Designing a nanobody against TrbH

How can a binder satisfy a surface where positive charges, negative charges and greasy side chains lie close together? That is the problem posed by this site on the conjugal transfer protein TrbH from Desulfovibrionales. Its strands and loops present arginines, acidic groups, aromatic rings and exposed backbone, and any polar group that a binder covers gives up water and needs a partner in return.

Target sequence, possibly one domain of the protein: MRRIAFVFLLLCLAACARRMPSGPSWCAAEPPAGTAAIAEDAVALLAATYPPGHTSIHLEPAQAGQDENAFAAALESGLRAKGFRIATAPGKALTLAYTLDALEENVWYLRLRLSDGKTFARTYSSGGEPEAGRSLGVRP

Starting nanobody: QVQLVESGGGLVQVGGSLRLSCVVSGSIDDLGYIGWYRQAPGKRREMVADIFDDGTTNYAGSVKGRFTISRDNAKKTSYLQMNNVKPEDTGVYYCRLIDFPSYWGQGTQVTVSS

Structure prediction before any mutation:
Amino acid sequence: MRRIAFVFLLLCLAACARRMPSGPSWCAAEPPAGTAAIAEDAVALLAATYPPGHTSIHLEPAQAGQDENAFAAALESGLRAKGFRIATAPGKALTLAYTLDALEENVWYLRLRLSDGKTFARTYSSGGEPEAGRSLGVRP
Amino acid sequence: QVQLVESGGGLVQVGGSLRLSCVVSGSIDDLGYIGWYRQAPGKRREMVADIFDDGTTNYAGSVKGRFTISRDNAKKTSYLQMNNVKPEDTGVYYCRLIDFPSYWGQGTQVTVSS
Repeated sequence: MRRIAFVFLLLCLAACARRMPSGPSWCAAEPPAGTAAIAEDAVALLAATYPPGHTSIHLEPAQAGQDENAFAAALESGLRAKGFRIATAPGKALTLAYTLDALEENVWYLRLRLSDGKTFARTYSSGGEPEAGRSLGVRP
Repeated sequence: QVQLVESGGGLVQVGGSLRLSCVVSGSIDDLGYIGWYRQAPGKRREMVADIFDDGTTNYAGSVKGRFTISRDNAKKTSYLQMNNVKPEDTGVYYCRLIDFPSYWGQGTQVTVSS
């Protein structure tokens, strides 16, 4: 009976293991005019879940050939301004991967994937305003 | 590598029904956004319906009330139920998965005839 309880306990602990983000970050080649506003909202979503003063973030690099994109720059700048520490390597930091792409004309999809298994998703107009009724919250 | 395969297309009479399937295979643990898009001859590809991982759905105005999107995460499959089809529903239907980049299927032809 005690050995069966140990096996169940170990299985429960394994089920709680952190999930690594799948793949690198990605941003469409021509992001929307509202890119800065989208990045600002992304920072607000993260700050609502993670205390900035106690959270180091490692930004997962974009796919090769996307060295400098306006979204990544705005996101990093906004995170620092909010009080997050930006790590140069994963280490103990929370790894963040992002995806920004158009779903249709004037509708943009942002997905944030965190190394603790959480995801955030929201849609925006090209002007960077969140679209009610299509936005997702934190996925447990 | 991730692959999307659409099936269920074909010829359907006006007012009829058709069910499209999109099967996702490859090294992917979670399905995120899944969308169905269509392209008629001479037109750009446009969103028809989409479904997020929390089950939230959206429809183009031209198909709302006639089409229903669903997903089965255990089978890594999305379905598009097309009811009361119209001639303007003719086109190639693509499924799209957004994980880190977008993945697209090869498409399945739907032709609505009278």

All structures and binding effects here come from computation, not from measurement. Numbering runs sequentially along each chain rather than by an antibody scheme. Target residues are identified as such, and all others belong to the binder.

In the starting model, CDR1 and CDR2 offer aspartates to target arginines, while Y33, F52 and I98 gather around target Y109. In CDR3, R96 and S102 engage target D101, and F100 rests against a target loop. Each mutant is built on and compared with the working design, the best one so far.

What happens with G32P in CDR1 and D99A in CDR3?

Prediction: The pair is computed to be favorable. Proline rests against target R111, which glycine only grazed. Alanine gives up the aspartate's salt bridge to that arginine and its backbone hydrogen bond to target T99, and F52 loses contact with target T123. Better packing and a stiffer CDR1 may outweigh these losses, though neither substitution is tested alone. Both enter the working design.

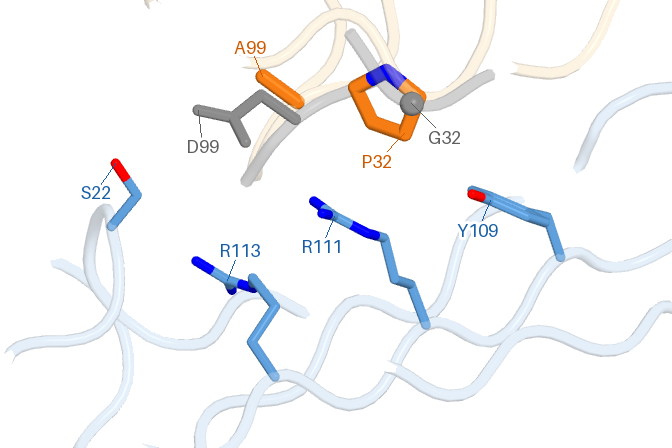
G32P and D99A are shown with old side chains in gray, new ones in orange, and target S22, Y109, R111 and R113 in blue. Only one of the repeated predictions is pictured each time, with dashes for its possible hydrogen bonds; the text goes by what most predictions agree on, which may be fewer bonds.

How does CDR3 respond to R96D with A99N?

Prediction: This mutant is predicted to be strongly deleterious. R96 had formed a salt bridge with target D101 and a hydrogen bond to the backbone of target A102, whereas A99 made little contact. The mutant cannot be placed reliably on the target, so its contacts are unknown, but repulsion between D96 and target D101 is a plausible cause. The working design stands.

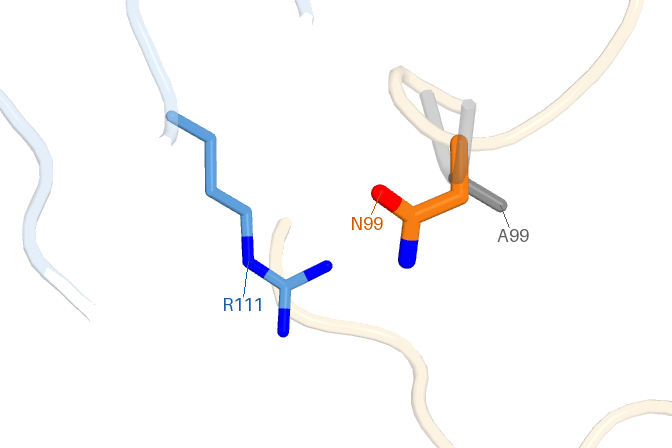
A99N appears near target R111, with the mutant laid onto the earlier design's pose.

What follows from F52M in CDR2 and S102D in CDR3?

Prediction: The combination is computed to be highly unfavorable and is dropped. Methionine preserves the phenylalanine's contact with target Y109, but aspartate replaces the serine's hydrogen bond to target D101 with a close approach of two negative charges. That repulsion is the likelier culprit, and new hydrogen bonds from D54 and T56 to target S135 do not rescue the mutant.

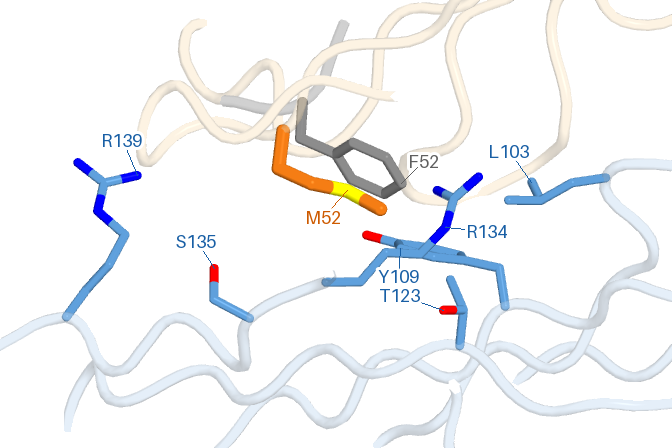
F52M is shown among target L103, Y109, T123 and R134.

What if T56V in CDR2 accompanies S102G?

Prediction: The effect is predicted to be deleterious, so neither is kept. Valine reaches target R134, where threonine had no stable contact, but glycine cannot supply the serine's hydrogen bond to target D101. Neighboring contacts shift too: A99 gains a backbone hydrogen bond to target T99, while F100 leaves target P24 and P101 leaves target W26. A loosened CDR3 may cost more than the new contacts return.

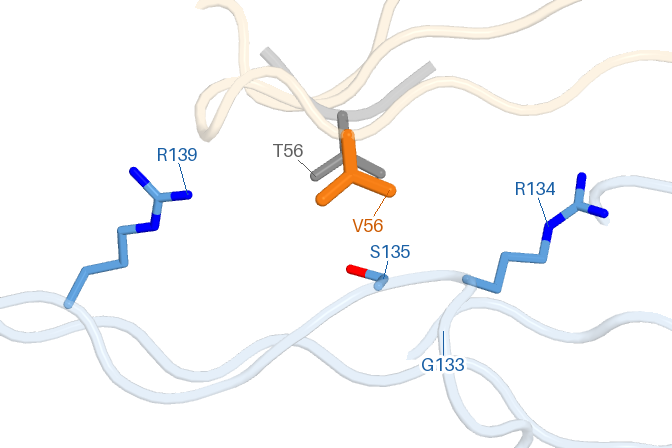
T56V is drawn with target G133, R134, S135 and R139.

How do D53E in CDR2 and F100Y in CDR3 fare?

Prediction: Together they are predicted to be beneficial. Aspartate scarcely reached target R139, whereas glutamate, one carbon longer, lies against it and forms a salt bridge. Tyrosine keeps the ring's contacts with target G23 and P24 and adds a backbone hydrogen bond to target T99. F52 also regains target T123. Either substitution could be responsible, and the working design takes both.

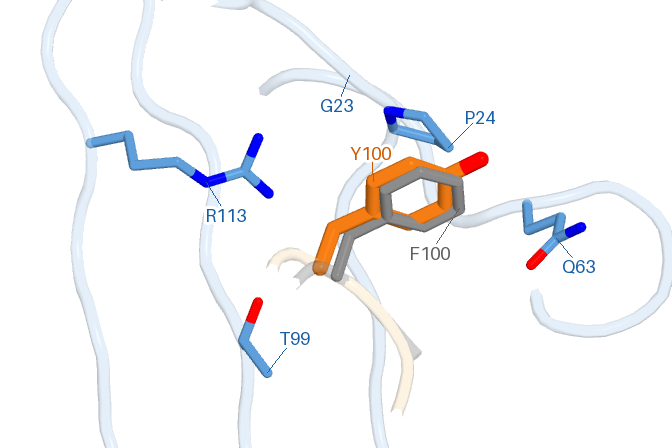
F100Y is shown beside target G23, P24, Q63, T99 and R113.

What does S102P do on its own?

Prediction: It is computed to be unfavorable, and serine stays. Proline meets target W26 but forfeits the hydrogen bond to target D101. Despite some gains elsewhere, Y100 loses its backbone bond to target T99, and Y33 and F52 lose contact with target Y109 and T123, respectively. This suggests that the serine's hydroxyl helps seat CDR3, although proline's restricted backbone may also matter.

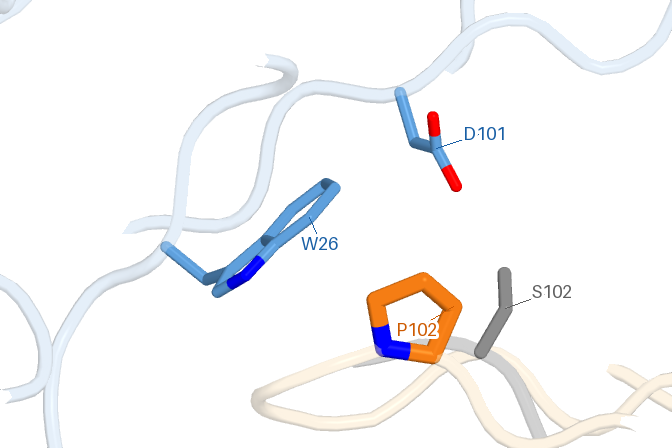
S102P appears with target W26 and D101.

What comes of pairing E53R with Y100D?

Prediction: The pair is predicted to be severely deleterious. Arginine still touches target R139, but a like charge replaces the salt bridge. Aspartate forms salt bridges with target R111 and R113 while abandoning the ring's contacts with target G23 and P24. Ion pairs must repay the cost of shedding water, and these may be a poor exchange for aromatic packing. Both substitutions are discarded.

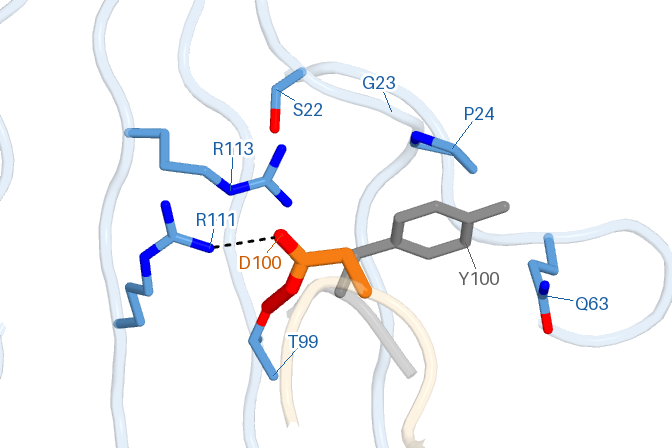
Y100D is drawn among target G23, P24, T99, R111 and R113.

What is the effect of F52S with S102K?

Prediction: This mutant is computed to be very unfavorable and is set aside. It removes both the ring that lay against target Y109 and T123 and the hydroxyl that bonded to target D101. Lysine might seem a natural partner for that aspartate, but no dependable binding arrangement emerges, so such a pairing cannot be assumed and the blame cannot be divided.

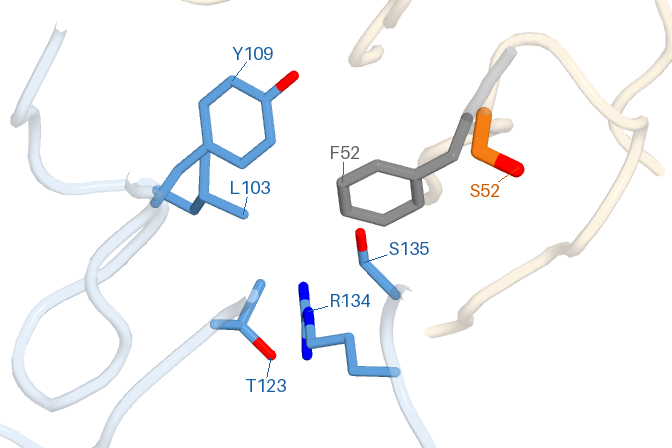
F52S is shown near target L103, Y109 and T123, with the mutant superimposed on the earlier design's pose.

How does N58E in CDR2 play out?

Prediction: The substitution is predicted to be deleterious. Asparagine rested against target R134, and glutamate turns that contact into a salt bridge. However, it also brings its charge near target E104 and E131, whose repulsion probably outweighs the attraction. A charge feels its whole neighborhood, and the working design retains the neutral N58.

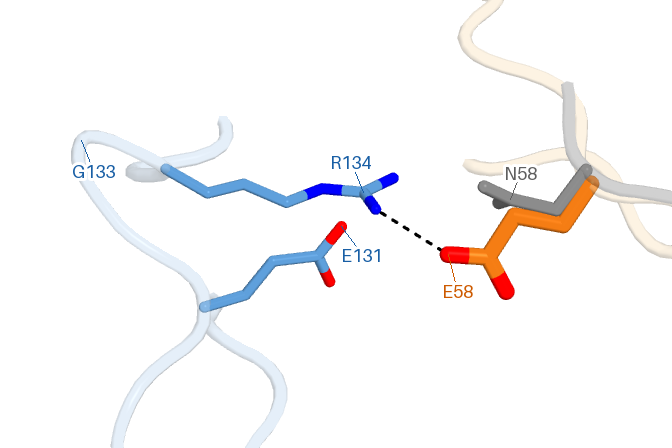
N58E appears beside target E131, G133 and R134.

What happens with F52W alone?

Prediction: Tryptophan is computed to be unfavorable and is not adopted. It maintains the phenylalanine's contacts with target Y109 and T123 and adds target A121, while framework R44 gains a salt bridge to target E105. These contacts do not explain the decline, though the larger ring may fit less comfortably.

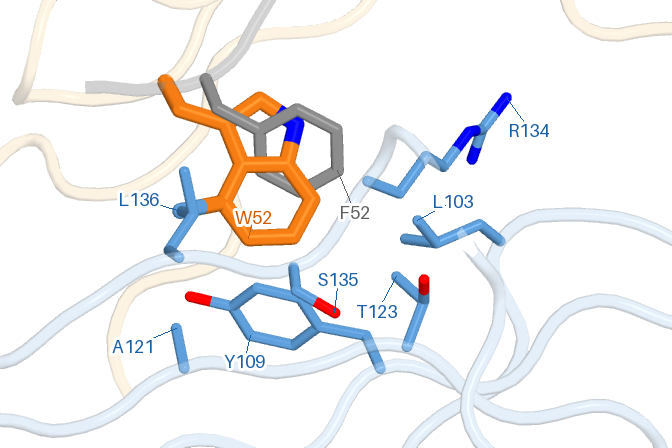
F52W is drawn with target L103, Y109, A121 and T123.

Where do E53Y and Y100F lead?

Prediction: Their joint effect is predicted to be deleterious. Phenylalanine retains the contacts with target G23 and P24 and the backbone bond to target T99. Y53 still lies against target R139 but cannot form the glutamate's salt bridge. The lost charge is the more visible explanation, although the missing hydroxyl at position 100 could contribute. E53 and Y100 remain.

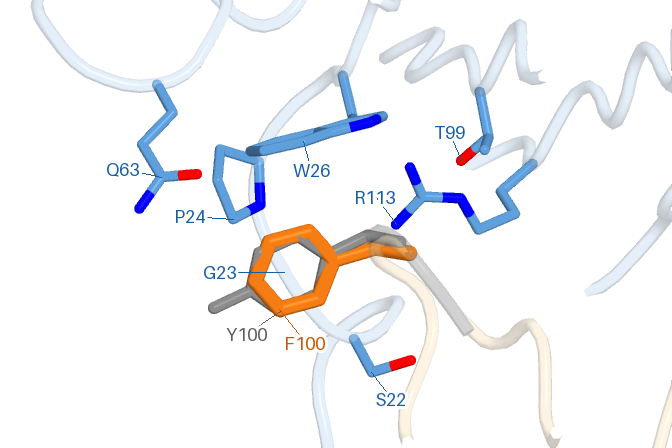
Y100F is shown among target G23, P24, W26 and T99.

What does I98V in CDR3 bring?

Prediction: It is predicted to be neutral. Valine is one carbon smaller than isoleucine but is similarly branched and still meets target Y109, so the extra carbon appears to contribute little. The working design keeps I98.

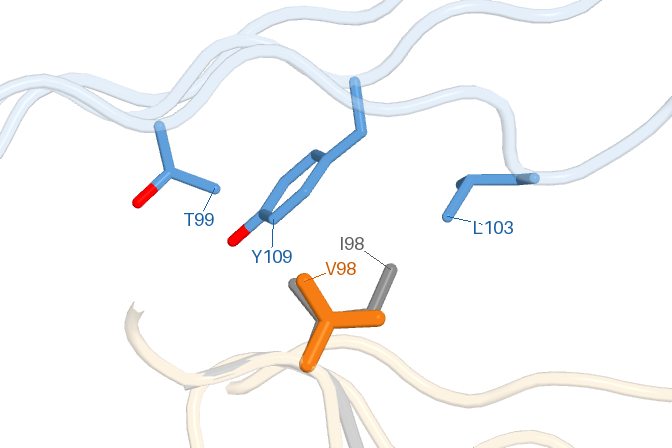
I98V appears with target T99, L103 and Y109.

How does the interface take P32Y with A99L?

Prediction: The mutant is computed to be unfavorable and goes no further. Tyrosine contacts target R111 as proline did, and leucine, like alanine, only brushes the target. Elsewhere, D30 loses a salt bridge to target R111, and E53 loses both its packing and its salt bridge with target R139. The added bulk may be displacing these charged partners.

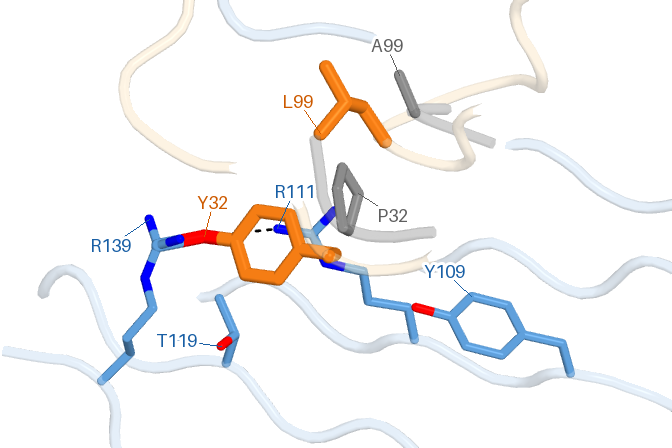
P32Y and A99L are drawn near target Y109, R111, T119 and R139.

What if CDR2 carries F52Y and D54N?

Prediction: The result is computed to be essentially neutral. Tyrosine keeps target Y109 and T123, adds contacts with target L103 and L136, and hydrogen bonds to target R134. Position 54 merely skims target L136 with either side chain. The extra contacts bring no clear predicted gain, and the working design is unchanged.

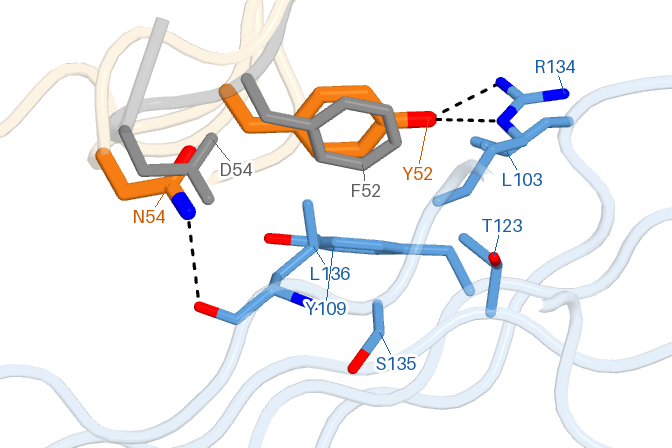
F52Y and D54N are shown with target L103, Y109, T123, R134 and L136.

What results from P32T with Y100L?

Prediction: This pair is predicted to be strongly deleterious and is rejected. Threonine stays against target R111 and adds a hydrogen bond to it. Leucine preserves the tyrosine's contacts and also reaches target A97, while F52 loses target T123. The contacts hardly account for so large a drop, which may reflect the loss of proline's rigidity, the flat aromatic ring, or both.

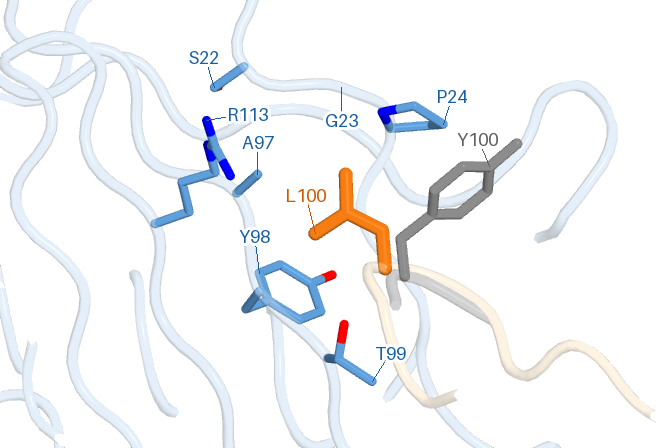
Y100L appears among target G23, P24, A97 and T99.

How does P101R in CDR3 fare?

Prediction: Arginine is computed to be favorable. Like proline, it lies against target W26, and its long, positively charged side chain is chemically suited to a tryptophan ring. Y100 now reaches target W26 too, and D29 gains a hydrogen bond to target S22. The gain could come from arginine itself or from a loop freed of proline's constraint. P101R joins the working design.

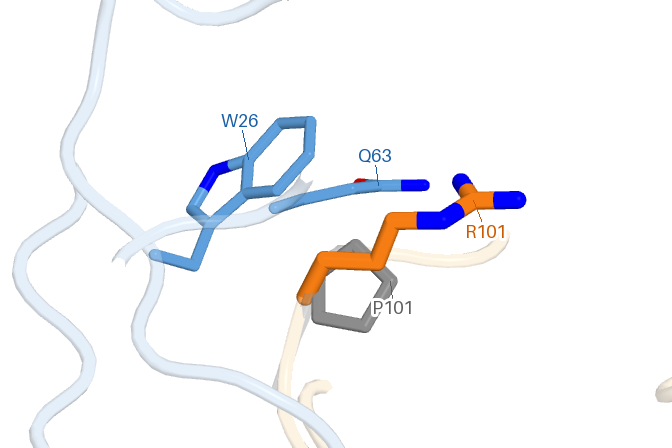
P101R is drawn beside target W26 and Q63.

The best design overall carries G32P, D53E, D99A, F100Y and P101R. It is predicted to be far more favorable than the starting nanobody, and its interface is modelled with confidence.

Final sequence: QVQLVESGGGLVQVGGSLRLSCVVSGSIDDLPYIGWYRQAPGKRREMVADIFEDGTTNYAGSVKGRFTISRDNAKKTSYLQMNNVKPEDTGVYYCRLIAYRSYWGQGTQVTVSS

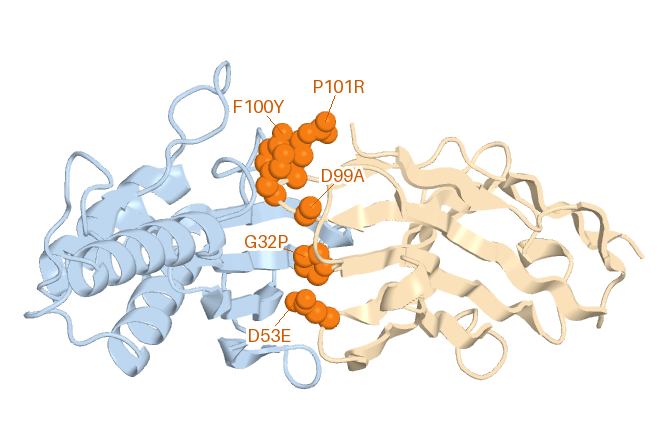
The whole final complex shows the target in pale blue and the binder in pale orange, with side chains that differ from the start as orange spheres.

What, then, does this target want from a binder? Along its strand, the predictions favor specific polar partners: R96 and S102 for target D101, with R96 and framework Y37 bonding to the backbone of target A102 and L103, respectively. Every mutant that replaces S102 fares worse, although only proline is tested alone. Around target L103 and Y109, they favor the hydrophobic group of Y33, F52 and I98, with valine tolerated at 98 and tyrosine at 52, the latter tested alongside D54N. Against target G23, P24 and W26, they favor an aromatic ring at 100 followed by arginine.

Near the target's arginines, the preferred design places acids at 30, 50 and 53, though E53 touches target R139 without a salt bridge in the final model. It also has compact P32 and A99, whose benefit is seen only as a pair. The predictions argue against acids at 58, 96 or 102, where target acids lie nearby, and against tryptophan at 52. On the less direct evidence of paired substitutions, they also discourage added bulk at 32 and 99, removing the acid at 53, and giving up the rings at 52 or 100.